Mutating a minibinder against a FecR domain protein

The starting design is a 76-residue minibinder, modelled with two of its strands lying alongside strands of the target, a FecR protein domain-containing protein from Methylovorus sp. MM2. All structures and binding changes here come from computation, and none has been measured at the bench.

Target sequence: MLALCFSHELLAATENLPAGKLKVVNGNVQIVRSGQSMSAKVGDYLNALDEIVTGPNSSAGITMQDDTLMSMGPNSRLALNQYAYDPVTNEGKLDASLIKGALRFISGIIGKTSPRSVAIRTPVSTIGIRGTDFIVEVPDGQ

Starting binder: DNILIIRVNEQGELEIIGPVSEPPELIIEGLSGRVVATVRFLSPTEAEITDADGNREIFTFNSPDDKPRIPPTEEQ

The two are predicted to dock like this:
């Protein structure tokens, strides 16, 4: 009964691939990874399960492997719950939570070819969207 | 251009803010994963909202205060 070992190895390899990259960093932007907070800079890679946090007067621009663009406004917290993208099949999954603040989302290949594979979560709901460009806003304390 | 804005208000409802130049289709799920509403734009100024029971209502964005609201049904 060793089939689980092969499945675990494949899953681990998928989890180690970068999900995206910071293209814009204005002001105070932090990446929270494995419980550790670090200052972000342009060119930093983002992994699945990372959180990105912007302070006051701050913003971030993120490009995912499938060309999805995410822009974060000030006082925002975004969690990358799950990300996978296969550039051969164009299949993928993007599941993110906007815990607070503002997020502009511009669909990449995943959202354009498999819109049901994109979910943007808020504290009160999950938003599935078939479109190219939208903003989600969550006030602090929700 | 007018970009769709989806805002959570203080009552825990989703406000849909238009008009929208390139309107998408929205599927809104509660925290349990059940669909509580879908939003389909008929034009940049008109959105059809279908609730979980299949009831449909058309909203027109005539002023900045015209914001259809979608309450979550399973909020804790």
């Amino acid at each position: 009964m060793l089939a689980l070992c092969f499945s675990h190895e494949l899953l681990a390899a998928t989890e180690n691939l970068p999900a995206g990259k910071l293209k814009v960093v204005n002001g105070n932007v932090q990446i929270v990874r494995s419980g550790q907070s670090m200052s972000a800079k342009v060119g930093d890679y983002l992994n699945a399960l990372d959180e990105i946090v912007t302070g006051p007067n701050s913003s971030a621009g993120i490009t995912m492997q499938d060309d999805t663009l995410m822009s974060m406004g000030p006082n925002s917290r975004l969690a990358l719950n799950q990300y996978a993208y296969d550039p051969v099949t164009n299949e993928g999954k993007l599941d993110a939570s906007l815990i607070k603040g503002a997020l502009r989302f511009i669909s990449g290949i995943i959202g354009k070819t498999s819109p049901r594979s994109v979910a943007i979560r808020t504290p009160v709901s999950t938003i599935g969207i078939r479109g190219t460009d939208f903003i989600v806003e969550v006030p602090d304390g929700q | 251009d007018n970009i769709l804005i989806i805002r959570v208000n203080e009552q825990g409802e989703l406000e849909i803010i238009g008009p929208v130049s390139e309107p998408p289709e929205l599927i809104i799920e509660g925290l349990s994963g059940r669909v509580v509403a879908t939003v389909r734009f008929l034009s940049p100024t008109e959105a059809e909202i279908t609730d979980a029971d299949g009831n449909r209502e058309i909203f027109t964005f005539n002023s900045p205060d015209d914001k259809p609201r979608i309450p979550p049904t399973e909020e804790q």

The binder's first strand and the loop before it form backbone hydrogen bonds with target I135 and E137, while its third strand does so with target T126, G128 and R130. Nonpolar side chains lie against target residues such as V124, I127, I129 and F134. Binder R7 and E25 make salt bridges to target E137 and R130, respectively. Throughout, residues numbered above 100 are the target's and the rest are the binder's. The starting design serves as the first running best.

1. Would the L4Q, R7Q mutant outcompete the running best for the target? Prediction: No, plausibly it would lose by a wide margin. In the running best, loop residue L4 rests against target F134, and R7 on the first strand pairs with E137. Glutamine is a polar partner for an aromatic ring and lacks the charge for a salt bridge, so either mutation could be costly. The mutant cannot be placed reliably on the target, and the two effects cannot be separated.

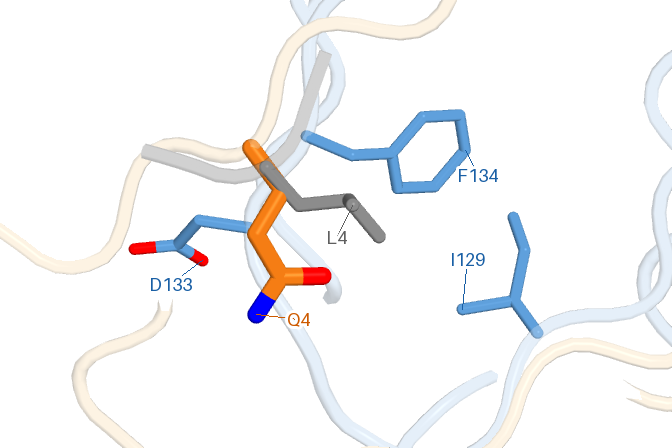
L4Q near target I129, D133 and F134, with the old side chain in gray, the new one in orange and target residues in blue. Throughout, dashed lines are the polar contacts of just the one model drawn; the text goes by what most predictions agree on, which may be fewer bonds.

2. Do I6G and N9Q damage the interface? Prediction: Yes, binding likely suffers badly. Both are on the first strand, where I6 leans on target I127 and bonds through its backbone to I135 and E137, while N9 has no regular partner on the target. No dependable complex emerges. Glycine removes a nonpolar side chain and tends to loosen strands, making I6G the likelier cause, though it is not tested alone.

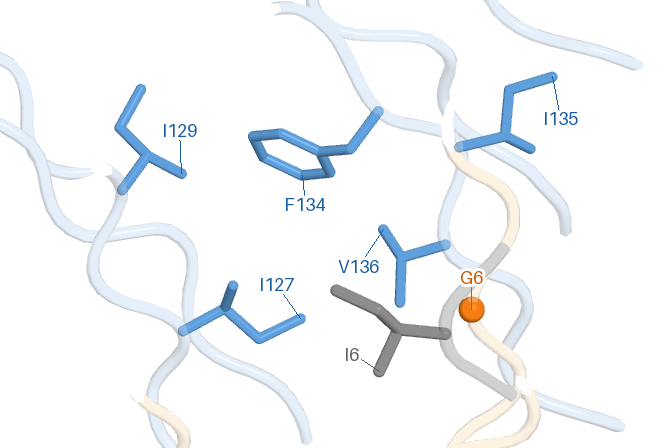
I6G with target I127, I129, F134, I135 and V136.

3. In which direction does P72T push binding? Prediction: Upward. P72, in a loop near the binder's C terminus, sits against target V124. Threonine keeps that contact and adds a hydrogen bond to the V124 backbone. Unlike proline, it can donate hydrogen bonds, which may suit this target loop, although the new bond need not be the whole explanation. P72T is carried forward in the running best.

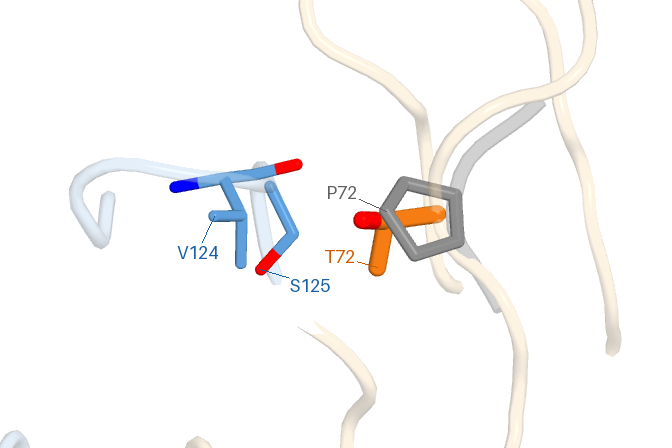
P72T beside target V124 and S125.

4. Are I3M and E25R likely to strengthen binding? Prediction: No, they probably weaken it greatly. M3 keeps the contacts that I3 makes with target D133, F134 and I135, and also reaches R104. On the third strand, R25 retains the backbone bond to target R130 but loses the salt bridge, putting a positive charge where a negative one was. That reversal is a plausible cause, but the more flexible methionine may share the blame.

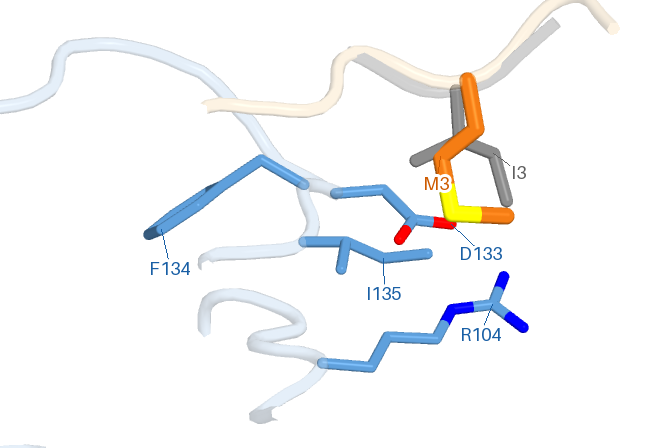
I3M with target R104, D133, F134 and I135.

5. Would N55K leave the binder binding any differently from the running best? Prediction: No, essentially no differently. Position 55 is on the sixth strand, and neither asparagine nor lysine engages the target consistently. The added charge presumably has nothing on the target to attract or repel. The mutation is not kept.

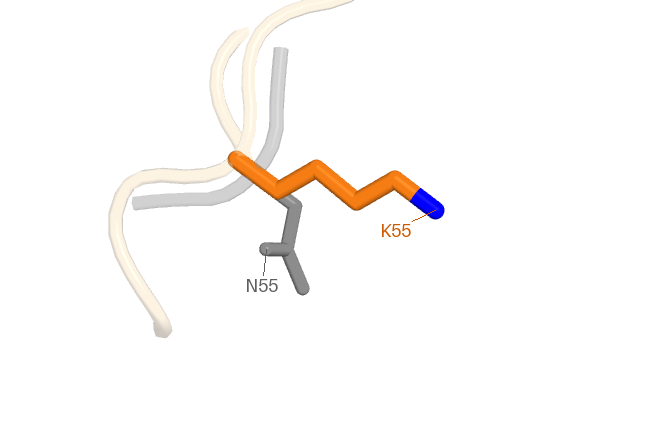
N55K, with no target residue near enough to be drawn.

6. Would the E29H mutant outcompete the running best? Prediction: Plausibly not; they look evenly matched. Position 29 on the third strand holds target T126 through a backbone hydrogen bond, which histidine makes as glutamate does. Elsewhere, V8 loses contact with P139 and T72 loses its bond to V124, suggesting that neither interaction is decisive. E29 stays.

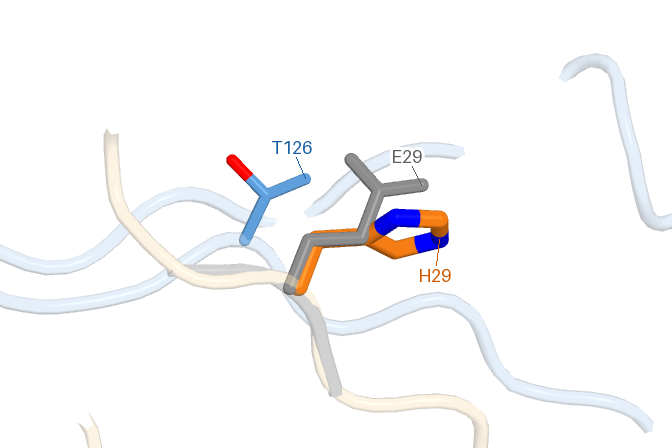
E29H beside target T126.

7. Does E22M damage the interface? Prediction: Yes, binding likely suffers severely. E22, in the loop before the third strand, only grazes target T132, and methionine makes no lasting contact. So faint a contact does not explain so large a loss. The glutamate's charge or hydrogen-bonding ability may matter in a way this pose does not reveal. E22 stays.

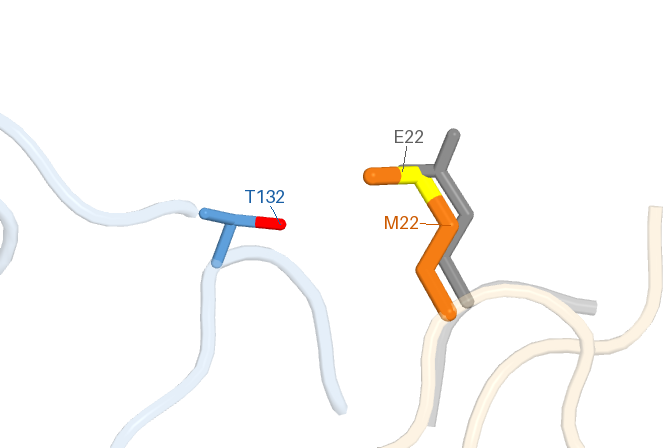
E22M near target T132.

8. In which direction do I3R and L4M push binding? Prediction: Steeply downward. R3 gains a salt bridge with target D133, but it also comes close to the like-charged R104 and gives up the contact I3 has with F134. M4 keeps its backbone bond to I135 while leaving F134 too, and V8 slips off P139. Uncovering the aromatic ring and crowding positive charges together probably outweigh the new salt bridge, though neither mutation can be singled out.

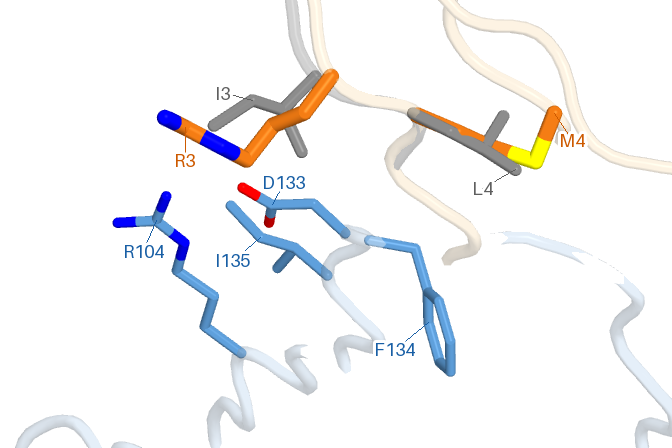
I3R and L4M with target R104, D133, F134 and I135.

9. Are P24F and E75N likely to strengthen binding? Prediction: Yes, likely. On the third strand, P24 reaches only target I129, whereas phenylalanine spreads across I129, G131, D133 and F134. Nearby, E22 now settles against T132 and hydrogen bonds to the backbones of T132 and D133, while I28 loses touch with I127. Position 75, in the C-terminal tail, stays clear of the target before and after. The broad aromatic ring is the more plausible source of the gain, but it is not tested separately. Both mutations join P72T in the running best.

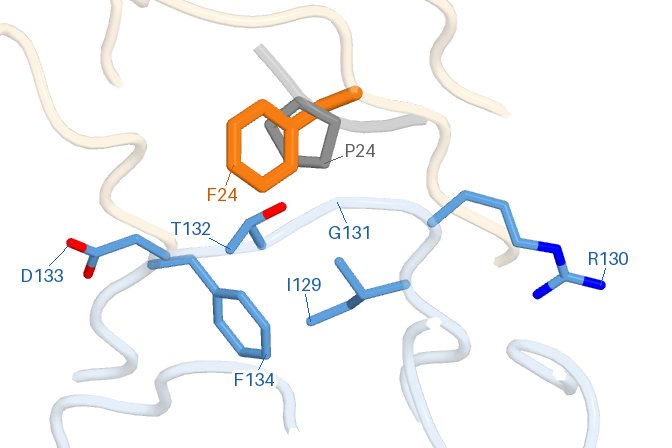
P24F with the target stretch from I129 to F134.

10. Would R7W and I27V leave the binder binding any differently from the running best? Prediction: Yes, more weakly. Tryptophan still lies against target E137 but cannot replace the salt bridge made by R7. Valine preserves the backbone bond from position 27 to G128. In addition, I5 loses contact with E137 and V8 with V124. These losses cluster on the first strand, pointing toward R7W without clearing I27V.

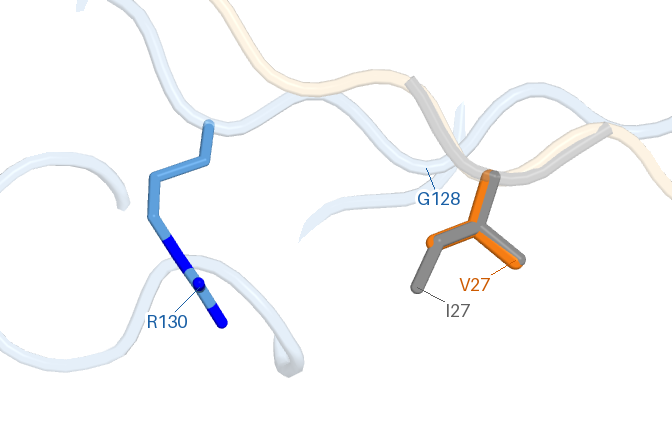
I27V near target G128 and R130.

11. Would the E25P mutant outcompete the running best? Prediction: No, plausibly it would lose. In the current design, E25 lies against target R130 and bonds to its backbone, with the earlier salt bridge no longer seen. Proline still touches R130 but, having no amide hydrogen, drops the backbone bond. E22 also lets go of T132. New contacts from F24 to R130 and T72 to S125 apparently do not make up for the disrupted strand pairing.

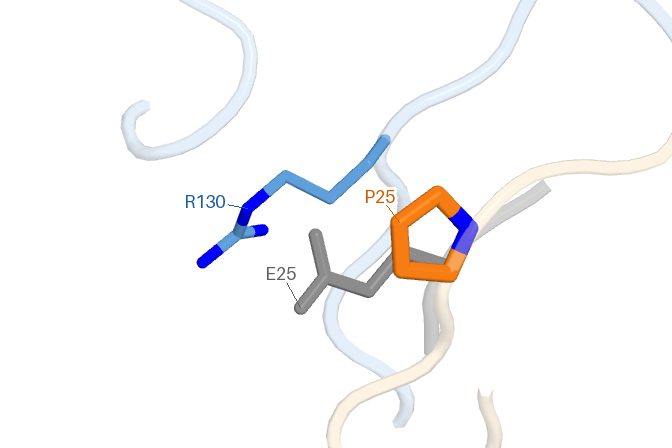
E25P beside target R130.

12. Does L31P damage the interface? Prediction: No, binding likely holds. L31, in the loop after the third strand, rests on target V124, which proline only brushes. Meanwhile, L14 picks up a contact with S125. The leucine contact seems dispensable, and a loop may accept proline more easily than a paired strand does. With no predicted gain, L31 stays.

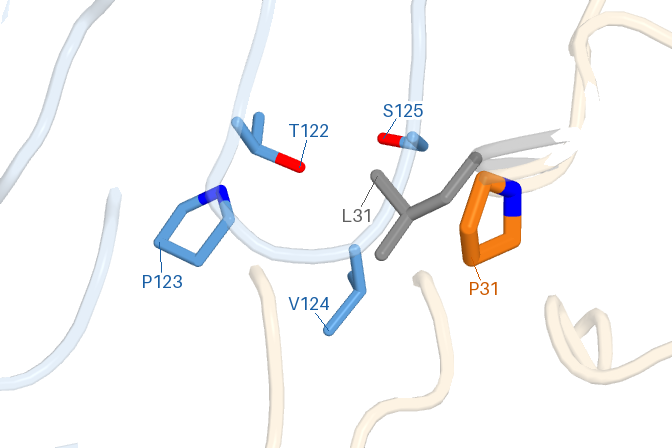
L31P near target T122, P123, V124 and S125.

13. In which direction does E29Q push binding? Prediction: Nowhere; it stays put. Glutamine removes the negative charge and preserves the backbone bond to target T126. Together with E29H, this suggests that position 29 contributes mainly through its backbone. The running best is unchanged.

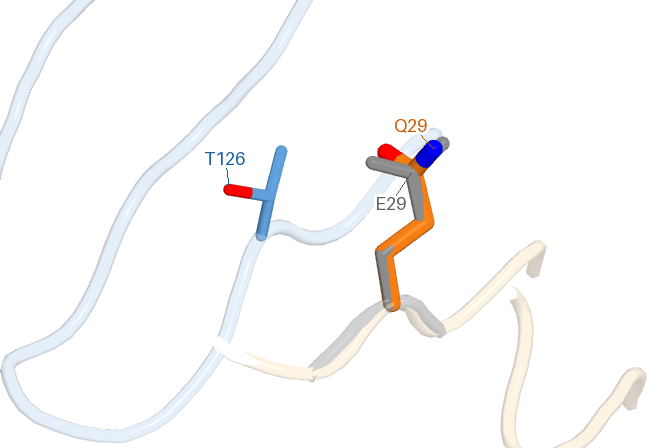
E29Q beside target T126.

14. Are I5M and L14Q likely to strengthen binding? Prediction: No, they probably weaken it sharply. M5 on the first strand touches target I135 and E137 just as I5 does. On the second strand, Q14 trades the leucine's nonpolar contact with I127 for a hydrogen bond to S125. That looks a poor exchange if it leaves I127 less covered, although losing the strand-favoring isoleucine at position 5 could also contribute.

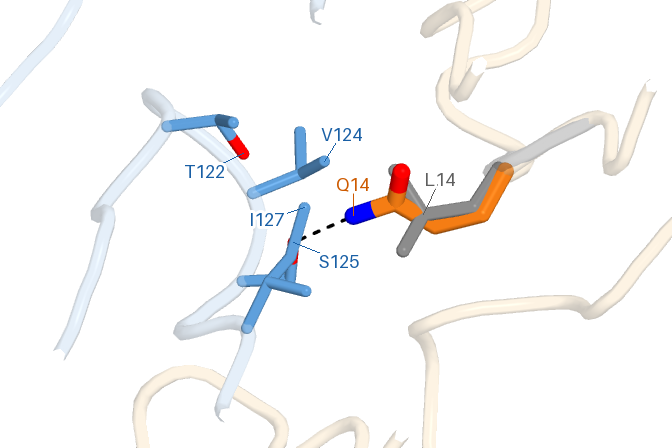
L14Q with target T122, V124, S125 and I127.

15. Would E25Q leave the binder binding any differently from the running best? Prediction: No, essentially no differently. Glutamine no longer lies against target R130 but keeps the backbone bond to it. Set beside E25P, this suggests that the backbone bond matters more than the negative charge in this design. It does not show that a positive charge would be tolerated. E25 stays.

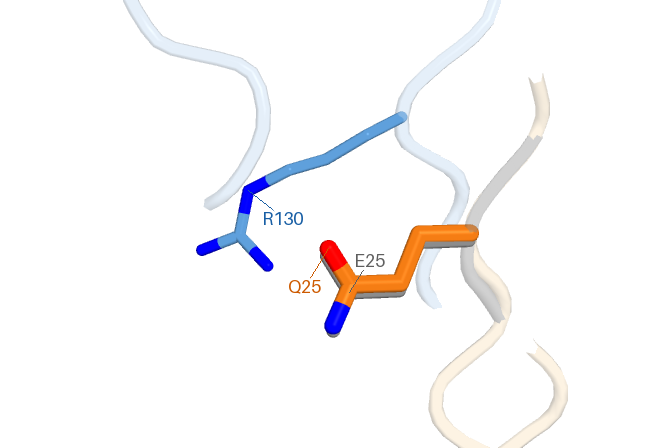
E25Q beside target R130.

16. Would the V8Y, G12M mutant outcompete the running best? Prediction: No, plausibly it would lose heavily. V8 on the first strand nestles among target T122, V124, V138 and P139. Tyrosine leaves P139, reaches I127 and hydrogen bonds to T122 and S125. On the second strand, M12 presses on V124, which glycine scarcely meets. T72 gains a contact with S125, and I5 loses its contact with E137. The added contacts do not account for the decline; the extra bulk may strain the fit, or the binder's fold may need glycine at position 12.

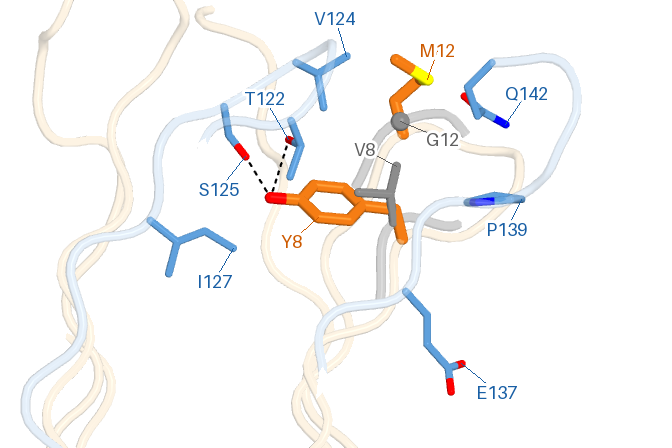
V8Y and G12M with target T122, V124, S125, I127, E137 and P139.

17. Do L4H and V8Y damage the interface? Prediction: Yes, binding likely suffers greatly. Histidine puts a more polar group where L4 meets target F134, and tyrosine again fills the space of a compact valine. The modelled complex is too uncertain for new contacts to be read. Both changes fit the earlier signs that these positions prefer their original side chains, but neither is isolated.

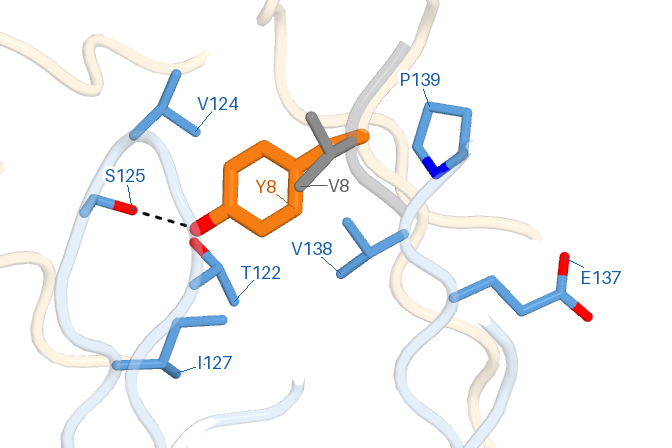
V8Y with target T122, V124, S125, I127, E137, V138 and P139.

18. In which direction do I5M and L14P push binding? Prediction: Far downward. I5 normally touches target I135 and E137, and L14 covers I127; the mutant finds no trustworthy placement. Proline could both uncover I127 and distort the second strand. Since I5M accompanies both mutations tried at position 14, it remains a possible cause of both losses.

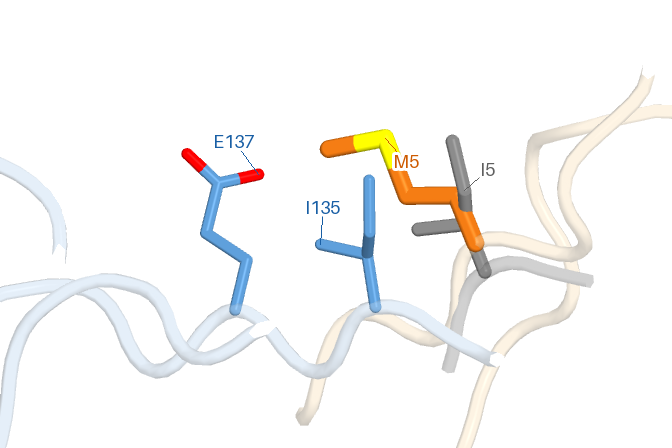
I5M beside target I135 and E137.

The best design overall carries P24F, P72T and E75N. It has a confidently modelled interface and is predicted to bind far better than the starting design. In its model, T72 touches target V124 without the hydrogen bond seen when that mutation first appears.

Final binder: DNILIIRVNEQGELEIIGPVSEPFELIIEGLSGRVVATVRFLSPTEAEITDADGNREIFTFNSPDDKPRIPTTENQ

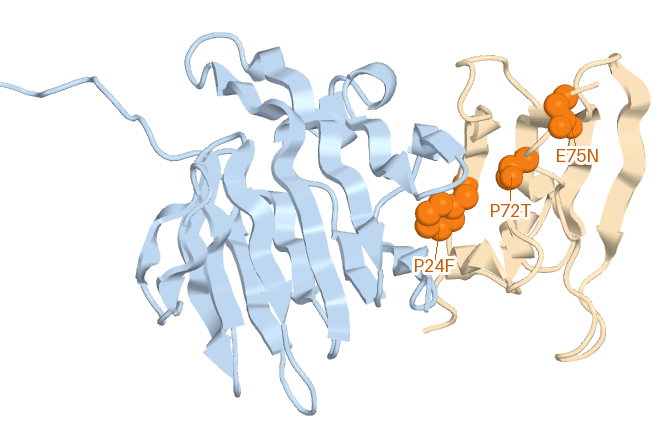
The whole final complex, with the target in pale blue, the binder in pale orange and side chains that differ from the start as orange spheres.

For this target, the predictions favor a binder that pairs with two strands. Binder positions 4, 6 and 8 bond to the backbone of target I135 and E137, and positions 25, 27 and 29 to that of R130, G128 and T126. Side chains can vary at some of these sites, as with glutamine at 25 or 29 and histidine at 29, provided the backbone bonds survive.

Around that pairing, the predictions favor nonpolar side chains: I3 and L4 against target F134, I5 against I135, I6 and L14 against I127, a compact V8 near T122 and V138, and an aromatic residue at 24 spanning I129 to F134. They also favor arginine at 7 opposite target E137, glutamate at 22 beside T132 and D133, and threonine at 72 next to V124. Much of this rests on paired mutations, so the individual preferences for E22 over methionine and T72 over proline are the best isolated.

The predictions argue against proline at 25 and, less directly, against glycine or proline in place of nonpolar strand residues, polar groups at 4 or 14, bulk at 8 and 12, and positive charges next to target R104 or R130. An extra hydrogen bond or salt bridge is not expected to help when it comes at the expense of nonpolar contact.